# Side-chain replacements in a nanobody directed at a bacterial calcium-binding protein

The nanobody (VHH) covers a mostly helical surface on a calcium-binding protein from Gammaproteobacteria. The patch comprises two helical stretches and a short piece of loop, where small polar and hydrophobic side chains lie alongside acidic ones. All structures and binding outcomes here are predicted, not measured.

Target sequence: NDTLRGGVYGDTYRFNLGDGHDVITDITNSNSTSYRDILQFGGTADFDEEDLWFSREGDDLQITIAGTNDQITVNDWYTSSNNQIEEISIGSSVLFNTKVEQLVSAMASYDVPNGEGNVIPQDVKEELQPVIANTWQAA

Starting nanobody: QVQLQESGGGLVQAGGSLRLSCAVSGITFSRLNLYWYRQAPGKQRELVAIILTGSFAAYADSAKGRFTISRDNTKNTVYLQMDNLKPEDTAVYYCNARLGKRAYWGQGTQVTVSS

Predicted complex (target, then binder):
Amino acid sequence: NDTLRGGVYGDTYRFNLGDGHDVITDITNSNSTSYRDILQFGGTADFDEEDLWFSREGDDLQITIAGTNDQITVNDWYTSSNNQIEEISIGSSVLFNTKVEQLVSAMASYDVPNGEGNVIPQDVKEELQPVIANTWQAA
Amino acid sequence: QVQLQESGGGLVQAGGSLRLSCAVSGITFSRLNLYWYRQAPGKQRELVAIILTGSFAAYADSAKGRFTISRDNTKNTVYLQMDNLKPEDTAVYYCNARLGKRAYWGQGTQVTVSS
């Protein structure tokens, strides 16, 4: 359970199974592509982009690894685009900040699958798959 | 009270087109995520297409390239344009509207595609 603070330059934040609840704060974004912030999830054969759950909590973005207690919060995501992580990745898949809201909106119809054993039901996965397929891209 | 009314179904020859409409009342339409589902006889209901509040649209594999979902917030109506219809598209088509965890369903409209 760590607090990660951003600098003036682009940063790479890494988050893996077992990391608990981390918070990214004080992100300083430039409009220049030379200073991109990146959040990397350590993908394994056991989880991929279908296992990442996106939800809004107040002004913050939460990303939960479904069925675990592992969650990362990006403070103030919704107060300014300057507070957003430009690129989120897992394995060979990439999600840009401009596509995150589609996932948050679609996932808002369901309970956040946080906690050990609270996996995403198969029917929910199937209903979300078209949105996932049209938001995540190959790296 | 929230009401969803589908229309536009009917009998069509294979290769033909239909446009389904779903008029929504009793709720702020612009805040809704809107879905089309279908259910063929003896099969589970399946998702066809999604359109979110920001007009982002996504499609099940069976619908890609042939069906187009759209919304008109001034008419409180979501549409499904279905082109190049095939007999396997025969089903009752349902409109579904969601506002957070609240979900509302229409009663469905029959689409029958003859070979």

Numbering is sequential along each chain and follows no antibody scheme. In the starting model, binder N33 (CDR1) hydrogen-bonds to target S105. In CDR2, binder L52 rests against target Q102, binder A58 meets target P130, and binder F56 spans target Q102, V131, N134 and T135. Framework residues Y37 and L47 engage target E127, which also forms a salt bridge with binder R98 (CDR3). Binder G100 and K101 reach the target around S109 and D111.

Each round is compared with the parent, meaning the best design up to that point.

## Round 1: Y35F

The replacement Y35F is expected to hurt severely. Binder Y35, in CDR1, only grazes target S109, yet without its hydroxyl the nanobody cannot be placed reliably on the target. So marginal a contact does not explain the loss, and the starting design remains the parent.

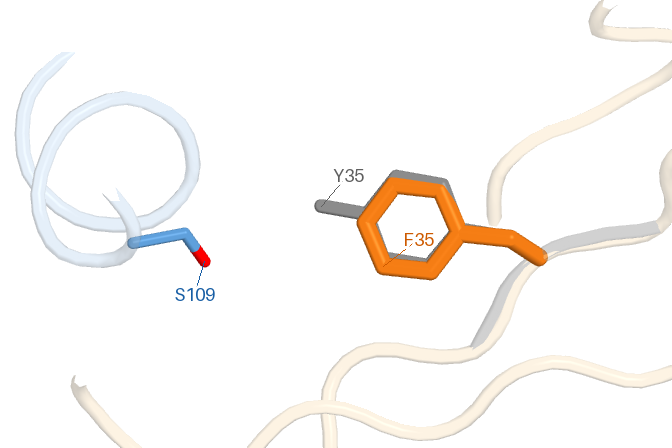
Y35F laid onto the parent's pose near target S109, with the old side chain gray, the new one orange and the target blue. Dashes in these pictures mark polar contacts in a single prediction; the text counts only contacts that most of the models share.

## Round 2: K101I/A103S

With K101I/A103S, the modelled interface improves. Binder K101 lies against target S109 and D111 and forms a salt bridge with the latter, whereas I101 gives up the charge pair and nestles against target Y110 and D111. Binder position 103 makes no lasting contact in either form. Elsewhere, binder N33 gains a hydrogen bond to target S109, and binder L52 and A58 reach target A106 and V131, respectively.

Nonpolar contact with Y110 may outweigh the salt bridge, although neither replacement is tested alone. Both are carried forward.

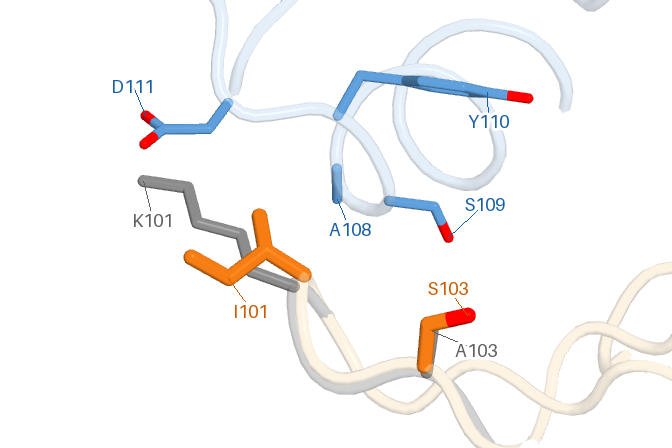
K101I/A103S with target A108, S109, Y110 and D111.

## Round 3: S55G

Computed binding goes down sharply with S55G. Neither serine nor glycine at this CDR2 position engages the target consistently, so the contacts offer no explanation. Glycine may loosen the loop that presents binder L52 and F56. The parent keeps S55.

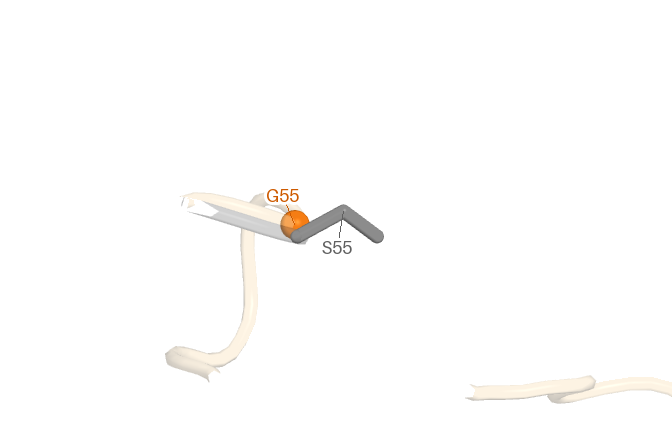
S55G, with no target residue near enough to be drawn.

## Round 4: N33K/I101P

The N33K/I101P variant is expected to be a much weaker binder. In the parent, N33 hydrogen-bonds to target S105 and S109, while binder I101 leans on target Y110 and D111. The variant has no dependable bound arrangement and is dropped. Lysine may be too long for the serine contacts and proline may distort CDR3, but their effects cannot be separated.

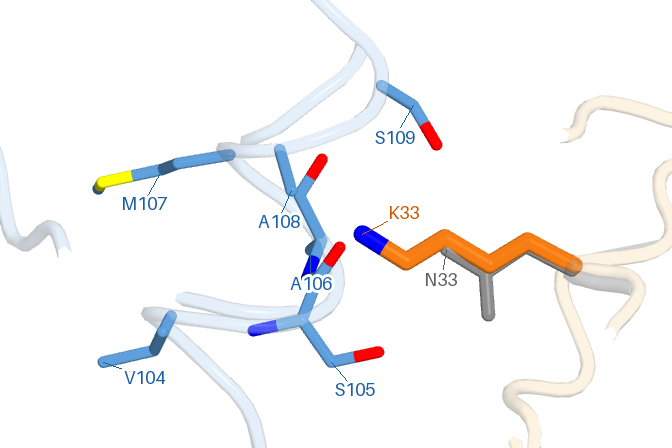
N33K laid onto the parent's pose beside target V104 through S109.

## Round 5: R98G

For R98G, the predicted effect is strongly negative. Binder R98 lies along target S109 and Y110, hydrogen-bonds to Y110 and pairs with the charge of E127. Glycine has no side chain to supply these interactions, which probably explains why the binding mode becomes uncertain. R98 stays.

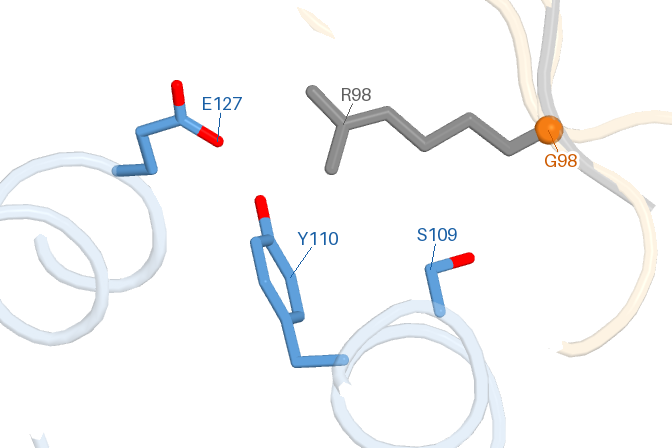
R98G superimposed on the parent's pose, with target S109, Y110 and E127.

## Round 6: I101L

On introducing I101L, the modelled interface deteriorates markedly. Binder I101 fits against target Y110 and D111, but its isomer leucine yields no convincing complex and is not retained. Hydrophobicity alone therefore seems insufficient here. Side-chain shape may matter, although the starting lysine shows that isoleucine's branching is not essential for docking.

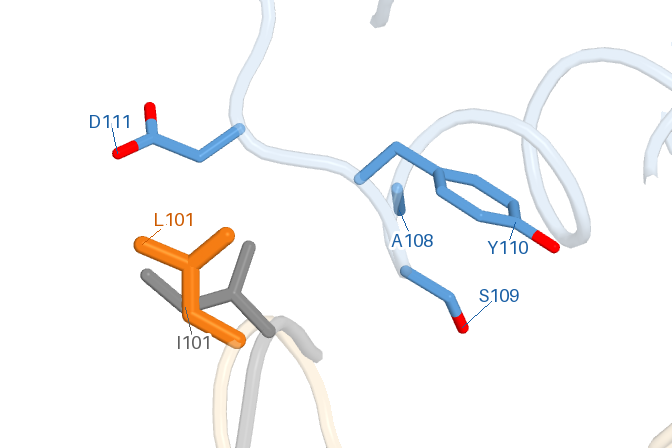
I101L laid onto the parent's pose, with target A108, S109, Y110 and D111.

## Round 7: T53I/R102D

Computed binding is essentially unchanged by T53I/R102D. Binder position 53, in CDR2, only brushes target S105 as either threonine or isoleucine. Binder position 102, in CDR3, has no persistent partner with either charge. Both appear peripheral, and the parent is kept.

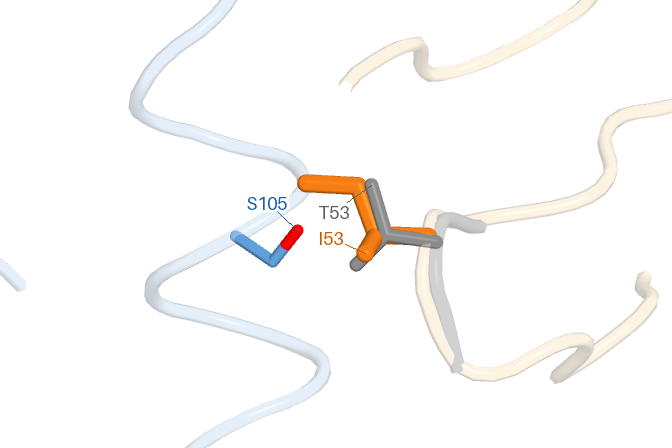
T53I beside target S105.

## Round 8: N33R

N33R is expected to hurt badly. Binder N33 hydrogen-bonds to the backbone of target S105 and to the side chains of S105 and S109, whereas the arginine variant finds no trustworthy placement. Together with the lysine of round 4, this suggests that a long, positive side chain fits poorly so close to the helix. N33 is retained.

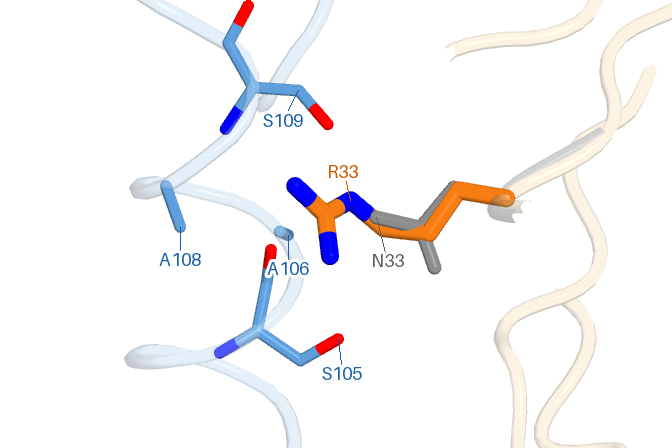
N33R superimposed on the parent's pose, with target S105, A106, A108 and S109.

## Round 9: R31L

Computed binding goes up with R31L. Neither arginine nor leucine at this CDR1 position holds a contact with the target, so the gain has no direct explanation at the interface. An indirect effect on the loop bearing binder N33 is possible. The parent now carries R31L/K101I/A103S.

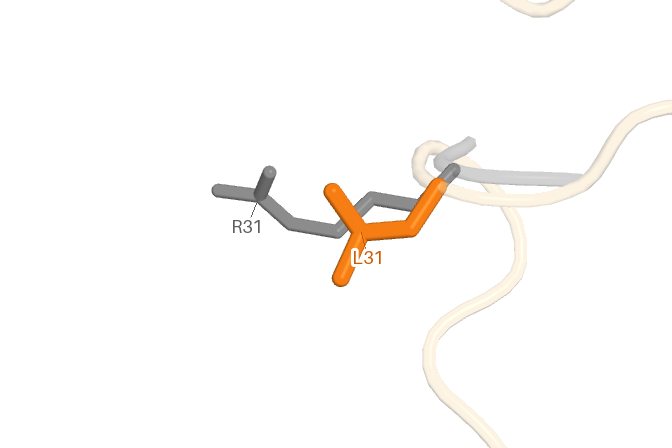
R31L, with no target residue within drawing distance.

## Round 10: A58T

The A58T variant is expected to be a far weaker binder. The methyl group of binder A58 sits against target P130 and V131, and with threonine the complex is no longer well defined. This nonpolar spot plausibly has little room for a branched, partly polar side chain. Alanine stays.

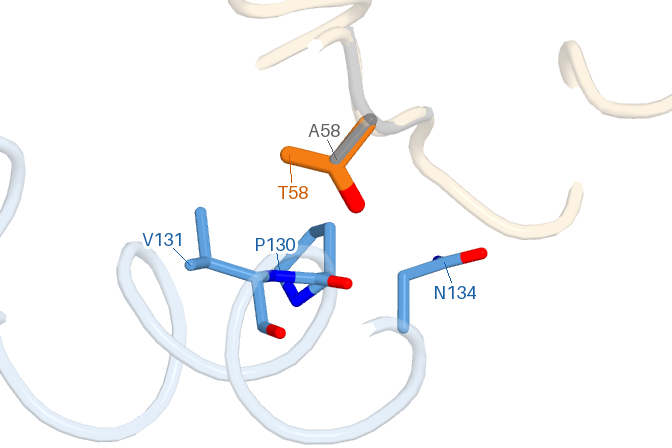
A58T laid onto the parent's pose, with target P130, V131 and N134.

## Round 11: R98Y

With R98Y, the modelled interface deteriorates severely. Binder R98 links target S109 and Y110 with E127, while the tyrosine variant cannot be docked with any certainty. Tyrosine offers bulk and a hydroxyl but no positive charge. As glycine also fares badly, arginine's charge and reach are the likely requirements, and the parent is unchanged.

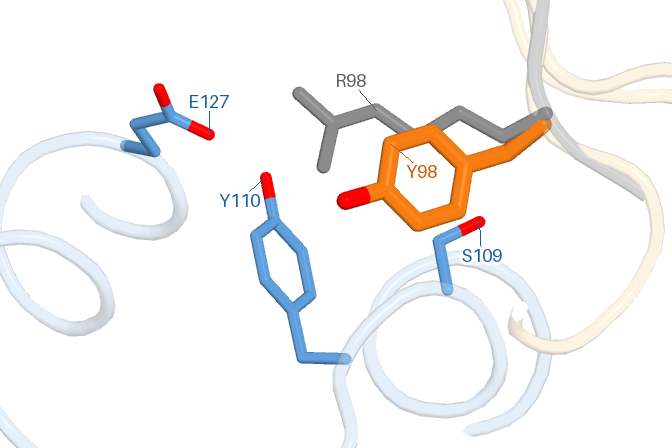
R98Y superimposed on the parent's pose, with target S109, Y110 and E127.

## Round 12: F56S/I101G

The predicted effect of F56S/I101G is strongly negative. Binder F56 covers target Q102, V131, N134 and T135, of which serine retains only Q102. Binder G101 loses the isoleucine's hold on target Y110 and D111 and merely skims A108 and S109. Binder I50 newly meets target P130, and binder T53 gains a hydrogen bond to target S105, but these apparently do not compensate.

Lost packing at both ends of the site is a likely cause, with the share of each replacement unknown. Neither is kept.

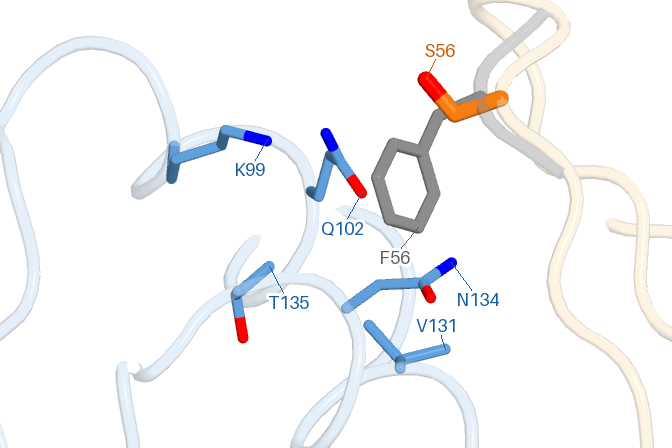
F56S with target K99, Q102, V131, N134 and T135.

## Round 13: Y35F

On the current parent, Y35F is expected to help. Binder Y35 makes only glancing contact with target A106, S109 and Y110, whereas F35 settles against S109. Binder R98 also gains a hydrogen bond to the backbone of that serine. Removing the hydroxyl may let the ring sit more snugly in this background, and F35 is carried forward.

The same replacement is predicted to be very harmful in round 1. The two parents differ by R31L/K101I/A103S, so its effect appears to depend on one or more of these changes.

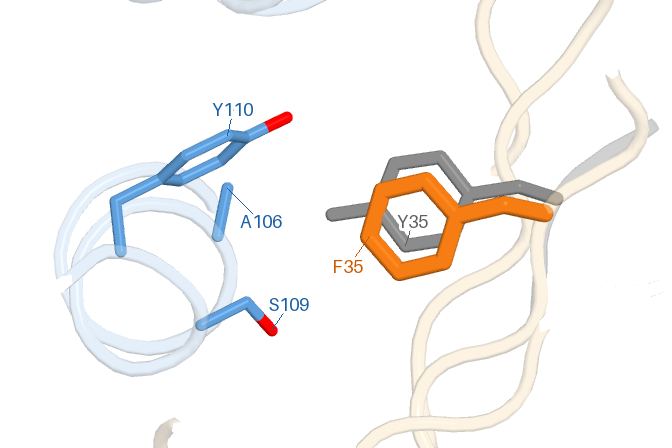
Y35F with target A106, S109 and Y110.

## Round 14: F56Y/Y59F

F56Y/Y59F leaves computed binding about level. Binder Y56 keeps the phenylalanine's contact with target Q102 but loses V131 and N134. Binder position 59, also in CDR2, stays at the fringe of target P130. The backbone of binder A57 gains a hydrogen bond to target N134, while binder R98 loses its bond to the backbone of target S109. Gains and losses may cancel, and the parent stands.

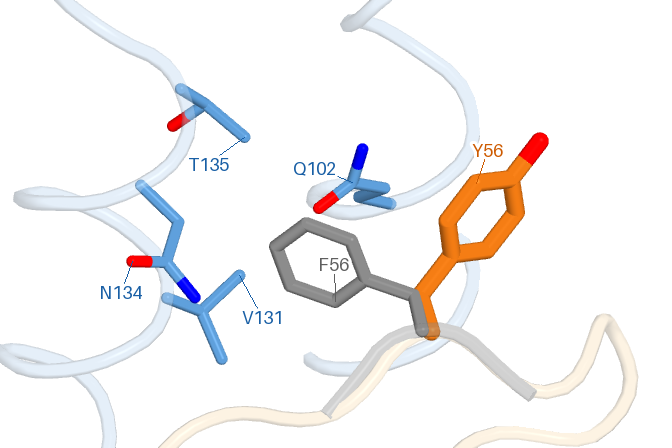
F56Y with target Q102, V131, N134 and T135.

## Round 15: Y59F/R98Y

Computed binding goes down steeply with Y59F/R98Y. In the parent, Y59 hardly reaches target P130, whereas binder R98 holds target S109 and forms the salt bridge with E127. The variant has no credible binding mode and is discarded. R98Y is the probable cause, since it is similarly damaging alone in round 11 and Y59F is part of a neutral pair in round 14.

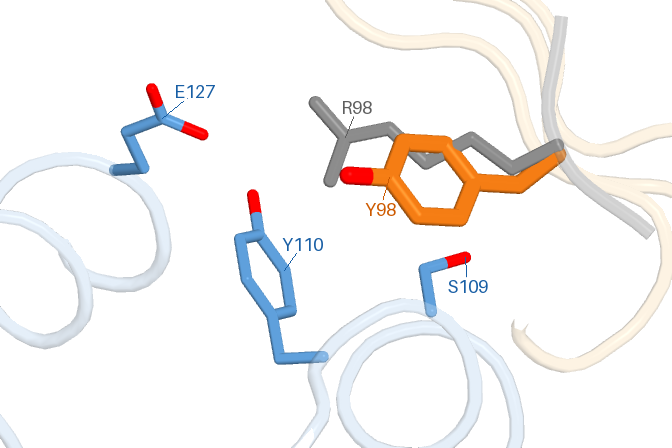
R98Y laid onto the parent's pose, with target S109, Y110 and E127.

## The resulting design

The best design overall is the round 13 variant, R31L/Y35F/K101I/A103S. Its interface is modelled with confidence, and it is expected to be a much stronger binder than the starting nanobody.

Final sequence: QVQLQESGGGLVQAGGSLRLSCAVSGITFSLLNLFWYRQAPGKQRELVAIILTGSFAAYADSAKGRFTISRDNTKNTVYLQMDNLKPEDTAVYYCNARLGIRSYWGQGTQVTVSS

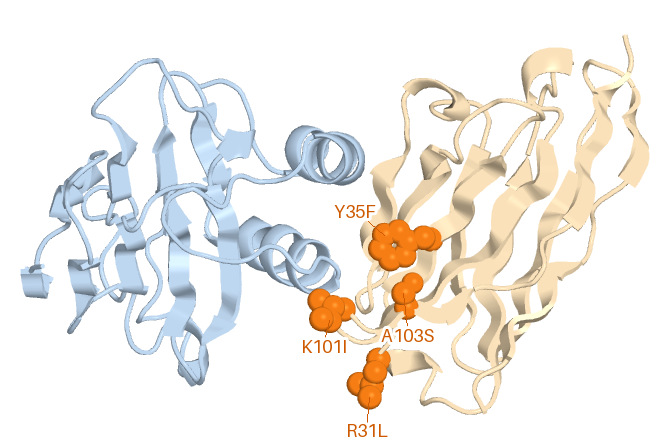
The whole final complex, with the target pale blue, the binder pale orange and the side chains that differ from the start as orange spheres.

## What this target wants from a binder

The predictions favor polar anchors flanked by closely fitted nonpolar side chains. A short amide at binder position 33 suits target S105 and S109. Arginine at binder position 98 supplies the reach and charge for target E127, which framework Y37 and L47 also contact.

Around these anchors, the models favor a small alanine at binder position 58 against target P130 and V131, and isoleucine at binder position 101 against target Y110 and D111. An aromatic ring at binder position 56 appears to suit the surface around target Q102, alongside binder L52, which is never varied. Leucine at binder position 31 is favored without direct contact, and phenylalanine at 35 is favored only in the background carrying R31L/K101I/A103S.

The predictions argue against long basic side chains at binder position 33, loss of arginine at 98, threonine at 58, leucine at 101 and glycine at 55. They also caution against assuming that a replacement is harmless because it is chemically conservative or makes no contact with the target.